Engineer: The target is a DUF218 domain-containing protein, or possibly one domain of it: MLLDPETLRLSQLIWDYHHVNHLLSPADCILALGSHDTRVAERAAELFLEGFAPLLIFSGGLGRLTDDLWDEPEADKFARIARDLGVPADKILTENRSTNTGENIALTYALLQQHQIPVKRLILVQKPYMERRTFATFMKQWPGEPVEISVTSPQISFADYPNHEISQEMVINIMLGDLQRIRLYPPKGFQIYQDIPEEVWSAYEQLVRKGFTSHLMPEN

The starting design is a 66-residue minibinder: SSEGEVRKITREQAERLIEKFFEQEARRLARIKKSPLASPVSIEQFLEDIYERFEDLLDYIKVRLR

Here is the predicted structure of the unmutated complex.
């Protein structure tokens, strides 16, 4: 489907807002969060090979599909990709049993405790439009001693991000749902508060009026 | 390349995916209810996670349904 220029302009504002633009520095570990987007694994491996941390962790449990469509755990797939890119296997840990965001955090924390790995600085790797939500969730729910968290993603433009599995229309719908949750989740205790500039919220409202509603939370 | 195409599914396969989704969510809920750390926040987070995971499943099906 070909999207009109105004839709693309408004969507670019949302895409840009979802990026936290953190400056990366060496950390105690890199944690990549599982999804169907294997470019996340490639980014995480790249950062490890560039020397950003001595340890690479993948977190993500079973796939959501069943029968002959059921994929292996996302963490295991990501770990294989990283090994194929040259990350030594003994520098990779996997957390492959989590089934939700709270479990990603809790089980990763437990894994680090089990291996007696103190963490003062953590680099998170996630999909581009999930950076801001990931930051907010981890800052709120990390159970251990305070940690410095930097978030990054595959460095891909909004125009180039869609592929055979995810259309640009789908990306827009997902981004609007993520933005809605940035507003709605802090009062529920799921995330820290993050400001939403007026221009960004206006773009959200205009895109919702255009019908991009498939990932919005149900209203009352 | 092979990356340019997605495998299609039948309506029967889509129905099985939806059935397994809720079967798995029922198991997750049972585990959470048994946890001594269960709280109103943890239950509310679980419910919101169901919505997000179901939205992802619907997107998967939409692309592939014959």
């Amino acid at each position: 489907m070909l999207l009109d220029p105004e839709t693309l302009r408004l969507s670019q504002l949302i895409w840009d807002y979802h990026h936290v633009n953190h400056l990366l520095s060496p950390a105690d570990c890199i944690l990549a969060l599982g999804s169907h987007d294997t470019r996340v694994a490639e980014r995480a491996a790249e950062l490890f090979l560039e020397g950003f941390a001595p340890l690479l962790i993948f977190s993500g449990g079973l796939g959501r599909l069943t029968d002959d469509l059921w994929d292996e755990p996302e963490a295991d797939k990501f770990a294989r990709i990283a090994r194929d890119l040259g990350v030594p296997a003994d520098k990779i840990l996997t957390e492959n049993r989590s089934t939700n965001t709270g479990e990603n955090i809790a089980l990763t924390y437990a894994l680090l405790q089990q291996h007696q790995i103190p963490v003062k600085r953590l680099i998170l790797v996630q999909k581009p439009y999930m950076e801001r939500r990931t930051f907010a969730t981890f800052m709120k729910q990390w159970p251990g001693e305070p940690v410095e968290i930097s978030v990054t993603s595959p460095q891909i433009s909004f125009a180039d991000y869609p592929n055979h599995e995810i259309s640009q229309e789908m990306v827009i719908n997902i981004m609007l749902g993520d933005l809605q949750r940035i507003r709605l989740y802090p009062p529920k205790g799921f995330q820290i508060y993050q400001d939403i500039p007026e221009e960004v919220w206006s773009a959200y409202e205009q895109l919702v009026r255009k019908g991009f509603t498939s990932h919005l939370m149900p209203e009352n | 390349s092979s990356e340019g195409e997605v495998r299609k599914i039948t309506r029967e396969q889509a129905e099985r995916l939806i059935e397994k989704f809720f079967e798995q969510e029922a198991r997750r809920l049972a585990r959470i209810k048994k946890s001594p750390l269960a709280s109103p926040v943890s239950i509310e987070q679980f419910l919101e996670d169901i919505y997000e995971r179901f939205e992802d499943l619907l997107d998967y099906i939409k692309v592939r349904l014959r």

How does it sit?

Analyst: Every structure and binding change here is a computational prediction rather than an observation. The binder's second helix supplies most of the interface. Its Glu44 forms a salt bridge with target Lys188, its Glu52 pairs with target Arg133 and Arg181, and its Val41 and Gln45 rest on target Phe190. The first helix meets target loops around Leu65 and Thr99.

Engineer: What does Gln24Arg/Arg28Leu do in the first helix?

Analyst: Gln24 grazes target Gly63 and Arg64, and Arg28 lies against target Thr99. The mutant is a far better predicted binder and becomes the running best. Arg24 contacts target Leu62 and Leu65 and hydrogen-bonds to the target's Gly63 backbone, while Leu28 meets target Leu62 and Thr99. Covering these loop leucines probably helps, though neither swap is tested alone.

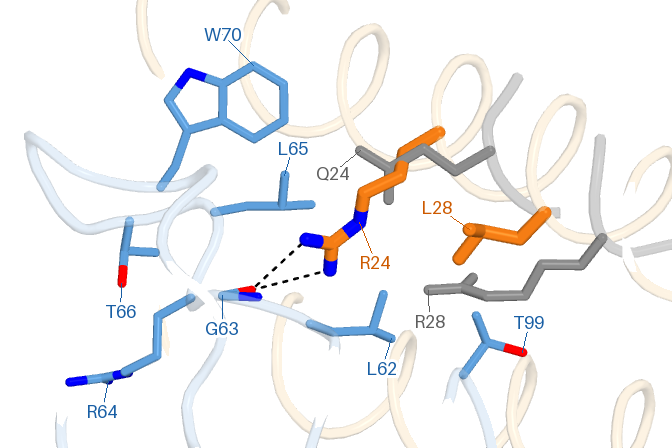
Gln24Arg/Arg28Leu near target Leu62, Gly63, Leu65 and Thr99, with old side chains gray, new ones orange and target residues blue. Throughout, dashed lines are the polar contacts of just the one model drawn; some don't hold up in repeat predictions, and the text doesn't count them.

Engineer: Building on that, what about Lys20Ala?

Analyst: In the same helix, Lys20 touches target Leu65 and Trp70 and hydrogen-bonds to that leucine's backbone. Predicted binding is unchanged, so lysine stays. Alanine hardly reaches target Leu65, but binder Arg24 now meets target Trp70, which may compensate.

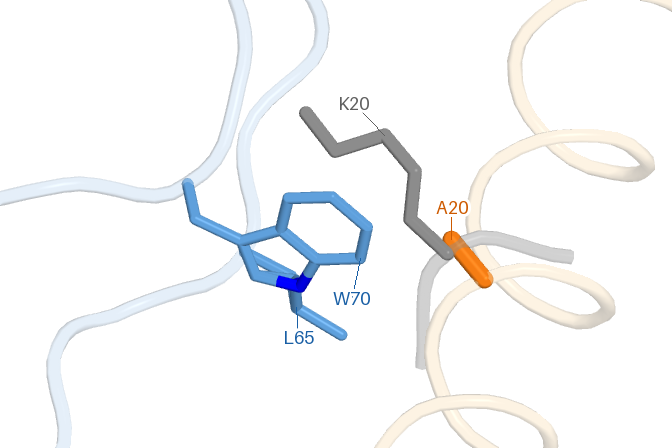
Lys20Ala beside target Leu65 and Trp70.

Engineer: And Glu23Pro?

Analyst: Glu23, also in the first helix, has no lasting target contact. Predicted binding is greatly reduced, and the swap is dropped. The mutant cannot be placed reliably on the target. Proline lacks the backbone hydrogen a helix needs, so it probably disrupts the segment carrying Arg24 and Leu28.

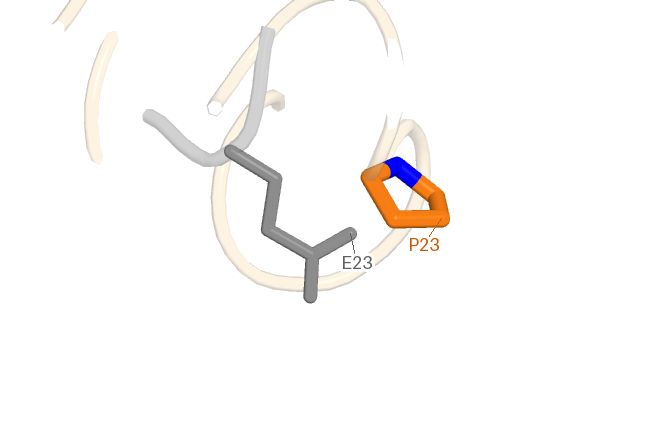
Glu23Pro, with the mutant overlaid on the earlier design's pose.

Engineer: What about Glu55Leu in the second helix?

Analyst: Glu55 forms a salt bridge with target Arg181 and both touches and hydrogen-bonds to target His215. This mutant is a better predicted binder and takes over as the running best. Leucine gives up the polar bonds but stays against the histidine, and binder Tyr51 regains contact with target Pro218. Nonpolar packing may suit this spot because it avoids the cost of stripping water from a charge.

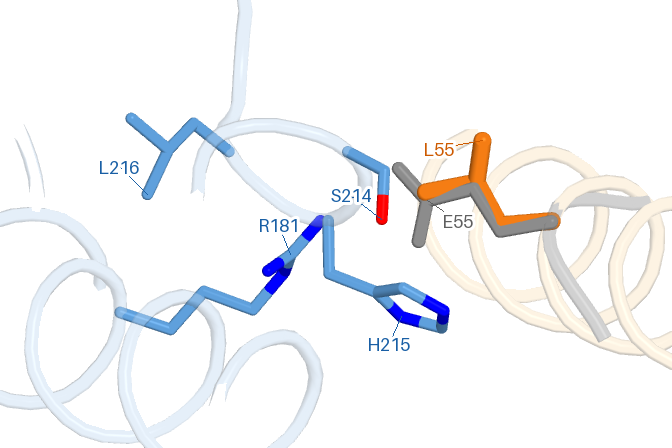
Glu55Leu near target Arg181 and His215.

Engineer: How does Gln45Asn fare?

Analyst: Gln45, on the second helix, hydrogen-bonds to target Gln141 and leans on target Phe190. The swap leaves predicted binding unchanged and is not kept. The shorter asparagine retains only the phenylalanine contact, suggesting that the hydrogen bond adds little.

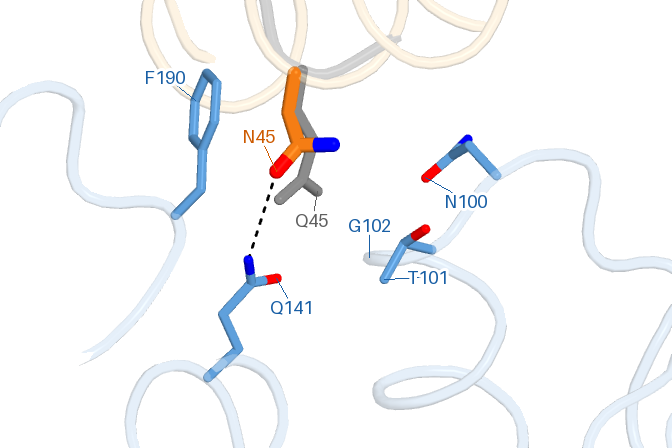
Gln45Asn near target Gln141 and Phe190.

Engineer: And Ile32Phe in the first helix?

Analyst: Ile32 only skims target Thr99, Asn100 and Glu103. Predicted binding is improved, making this the running best. Phe32 lies against target Asn100 and Glu103, probably because the broad ring covers surface that isoleucine cannot. Elsewhere, binder Arg7 gains a salt bridge with target Asp67, and binder Leu37 meets target Ala106.

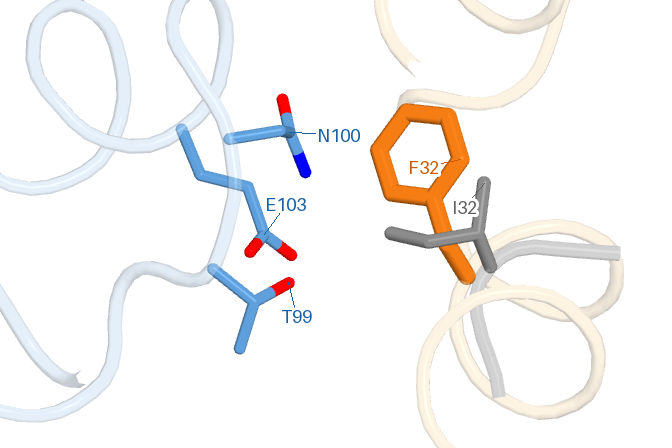
Ile32Phe beside target Thr99, Asn100 and Glu103.

Engineer: What happens with Asp56Glu?

Analyst: Asp56, in the second helix, brushes target His215. Predicted binding is unchanged, and aspartate stays. The longer glutamate makes only glancing contact with target His36, Lys127 and His215, apparently too little to matter.

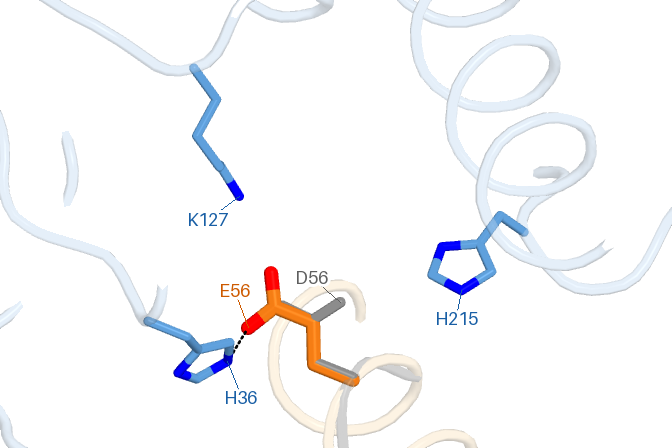
Asp56Glu near target His36, Lys127 and His215.

Engineer: And the pair Arg31Gln/Leu37Phe?

Analyst: Arg31 in the first helix grazes target Arg97, and Leu37 in the following loop rests on target Ala106. With predicted binding unchanged, neither swap carries forward. Gln31 has no stable partner, while Phe37 touches target Ala106 and Leu107. Leucine may already be large enough for this nonpolar patch.

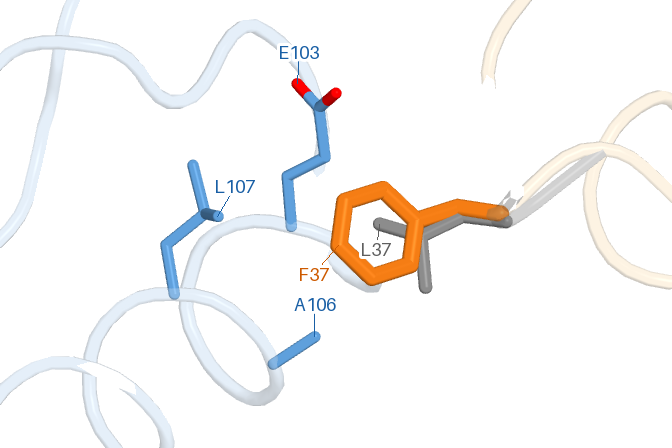
Leu37Phe near target Glu103, Ala106 and Leu107.

Engineer: What does Phe32Tyr do?

Analyst: Phe32 covers target Asn100 and Glu103. The mutant is an equally good predicted binder, so phenylalanine remains. Tyrosine holds only the Glu103 contact, but the ring the two share seems to be what counts.

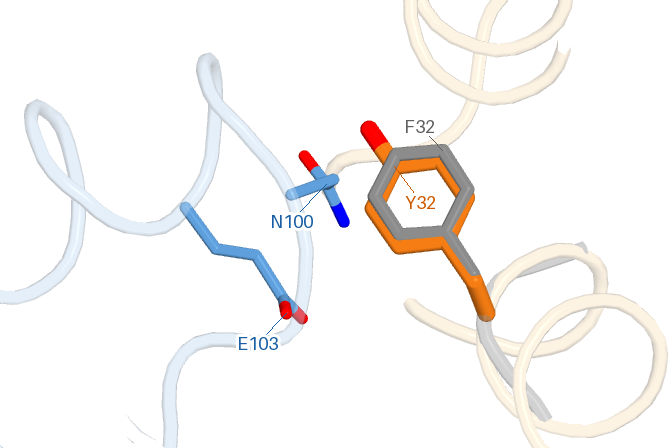
Phe32Tyr beside target Asn100 and Glu103.

Engineer: How about Tyr60Leu?

Analyst: Late in the second helix, Tyr60 lies against target Arg64 and Thr66. Predicted binding is unchanged, and tyrosine is retained. Leucine scarcely reaches that loop, so these contacts look dispensable.

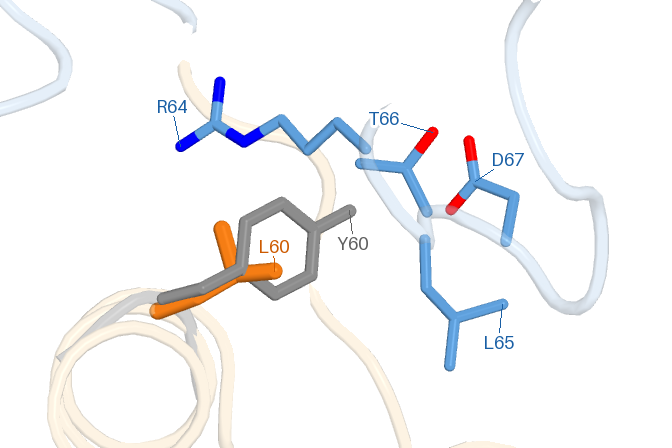
Tyr60Leu near target Arg64, Leu65 and Thr66.

Engineer: And Arg24Tyr?

Analyst: Arg24 now touches target Leu62 and Trp70 and bonds to the target's Gly63 backbone. The mutant is neither a better nor a poorer predicted binder, and arginine stays. Tyrosine merely brushes target Leu62. Arginine's contacts therefore seem optional in this design, which hints, without proving it, that Leu28 matters more in the earlier pair.

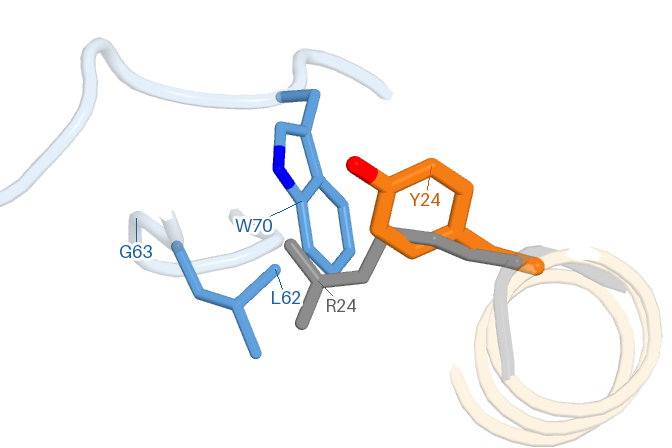
Arg24Tyr near target Leu62, Gly63 and Trp70.

Engineer: What about Gln45Glu?

Analyst: Gln45 sits against target Thr101 and Phe190 and hydrogen-bonds to target Gln141. Predicted binding is unchanged, so the running best stands. Glutamate keeps these contacts, probably through its similar shape, although binder Glu48 loses its hydrogen bond to target Tyr185.

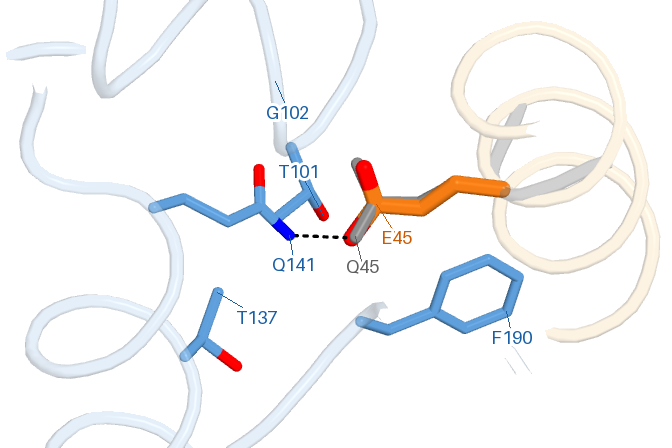
Gln45Glu among target Thr101, Gln141 and Phe190.

Engineer: How does Leu17Tyr fare?

Analyst: Leu17, in the first helix, rests on target Leu65. This is a comparable predicted binder and is not adopted. Tyrosine keeps that contact, reaches target Asp67 and Asp68, and hydrogen-bonds to the Asp67 backbone. The new interactions may only replace ones that water already provides.

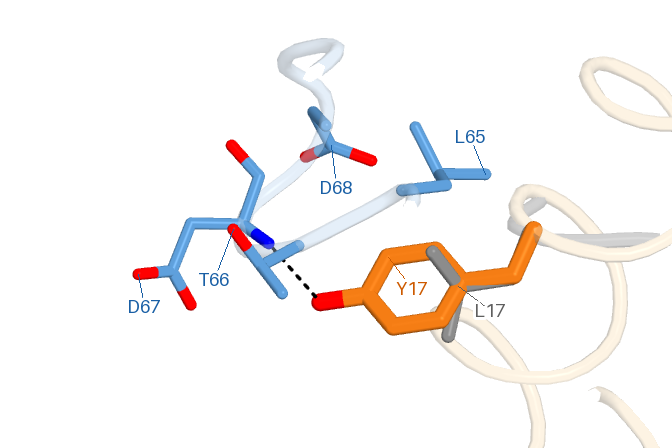
Leu17Tyr beside target Leu65, Asp67 and Asp68.

Engineer: And Glu3Arg/Asp56Ser?

Analyst: Glu3, in the binder's opening loop, touches target His164, and Asp56 skims target His215. Predicted binding is unchanged, and both swaps are set aside. Arg3 finds no lasting contact, while Ser56 still skims the histidine. Both positions appear peripheral.

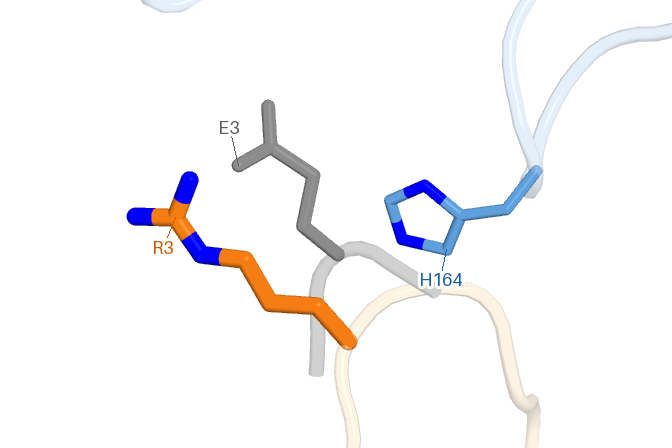
Glu3Arg near target His164.

Engineer: What does Leu37Glu/Asp56Ala do?

Analyst: Leu37 lies on target Ala106, with Asp56 just reaching target His215. The mutant is a poorer predicted binder and is discarded. Neither new residue holds a target contact. Binder Phe32 leaves target Asn100 and Glu103, and binder Val41 leaves target Phe190, while binder Pro40 settles against target Gly102 and Glu103. A charge beside the nonpolar patch may shift the binder's loop. Position 56 tolerates glutamate and serine, which points toward Leu37Glu, but the alanine's effect is not isolated.

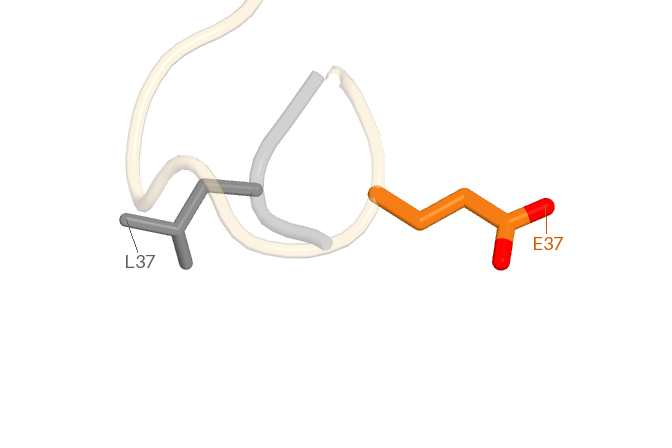
Leu37Glu, with the old binder overlaid on the new pose.

Engineer: How about Leu17Ser?

Analyst: Leu17 contacts target Leu65. The swap leaves predicted binding unchanged, and leucine stays. Serine only grazes target Leu65, Asp67 and Asp68, while binder Lys20 gains a hydrogen bond to the target's Asp68 backbone. With tyrosine also tolerated, size seems unimportant here.

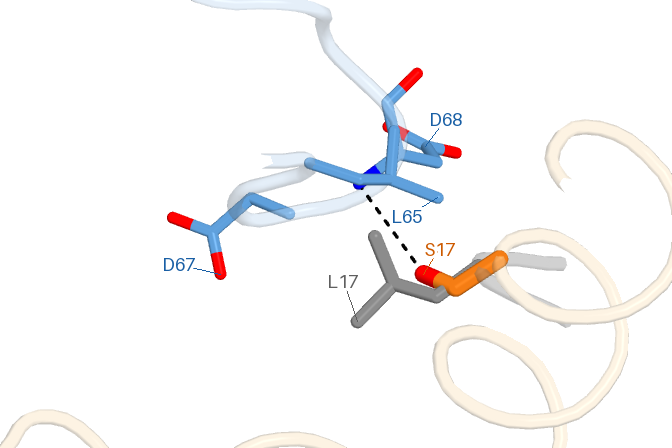
Leu17Ser near target Leu65, Asp67 and Asp68.

Engineer: And Phe46His?

Analyst: Phe46, in the second helix, leans on target Asn100. Predicted binding is unchanged, so phenylalanine is kept. Histidine touches target Thr99 and Asn100 and hydrogen-bonds to the latter, while binder Gln45 loses contact with target Thr101. The gains and losses may cancel.

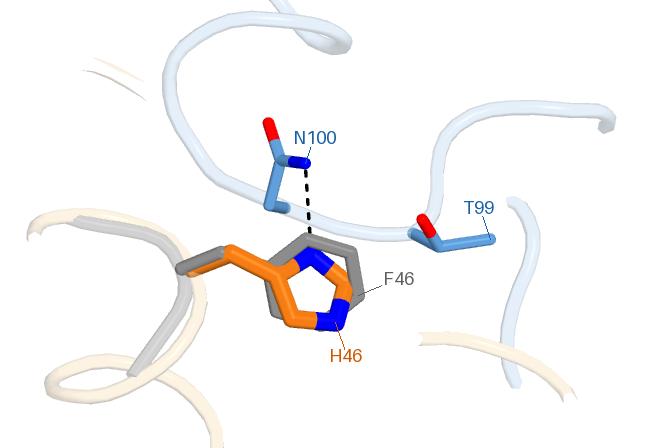
Phe46His beside target Thr99 and Asn100.

Engineer: Which design comes out best overall?

Analyst: The one carrying Gln24Arg/Arg28Leu/Ile32Phe/Glu55Leu, a far better predicted binder than the start: SSEGEVRKITREQAERLIEKFFEREARLLARFKKSPLASPVSIEQFLEDIYERFLDLLDYIKVRLR

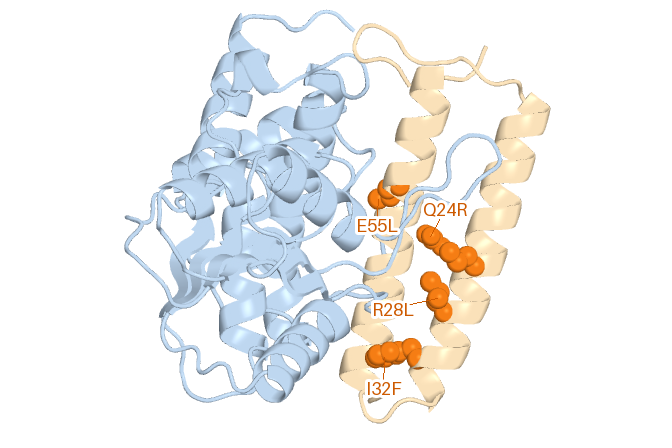
The final complex, with the target pale blue, the binder pale orange and side chains that differ from the start as orange spheres.

Engineer: What does this target want from a binder?

Analyst: The predictions favor nonpolar packing at a few places: leucine at 28, introduced together with Arg24, against target Leu62 and Thr99; an aromatic ring at 32 by target Glu103; and leucine at 55 against target His215. Leucine or phenylalanine at 37 suits target Ala106.

These surround a largely polar contact strip on the second helix. Binder Glu44 and Glu52 pair with target Lys188, Arg133 and Arg181, and binder Glu48, Asp49 and Asp59 hydrogen-bond to target Tyr185, Thr101 and His215, respectively. No swap tests those acidic residues, so their value is inferred from the modelled contacts.

Binder positions 17, 20, 24, 45, 46, 56 and 60 each tolerate some change, and extra hydrogen bonds at 17 or 46 bring no predicted gain. The predictions favor keeping proline out of the middle of the first helix and, less certainly, negative charge away from position 37.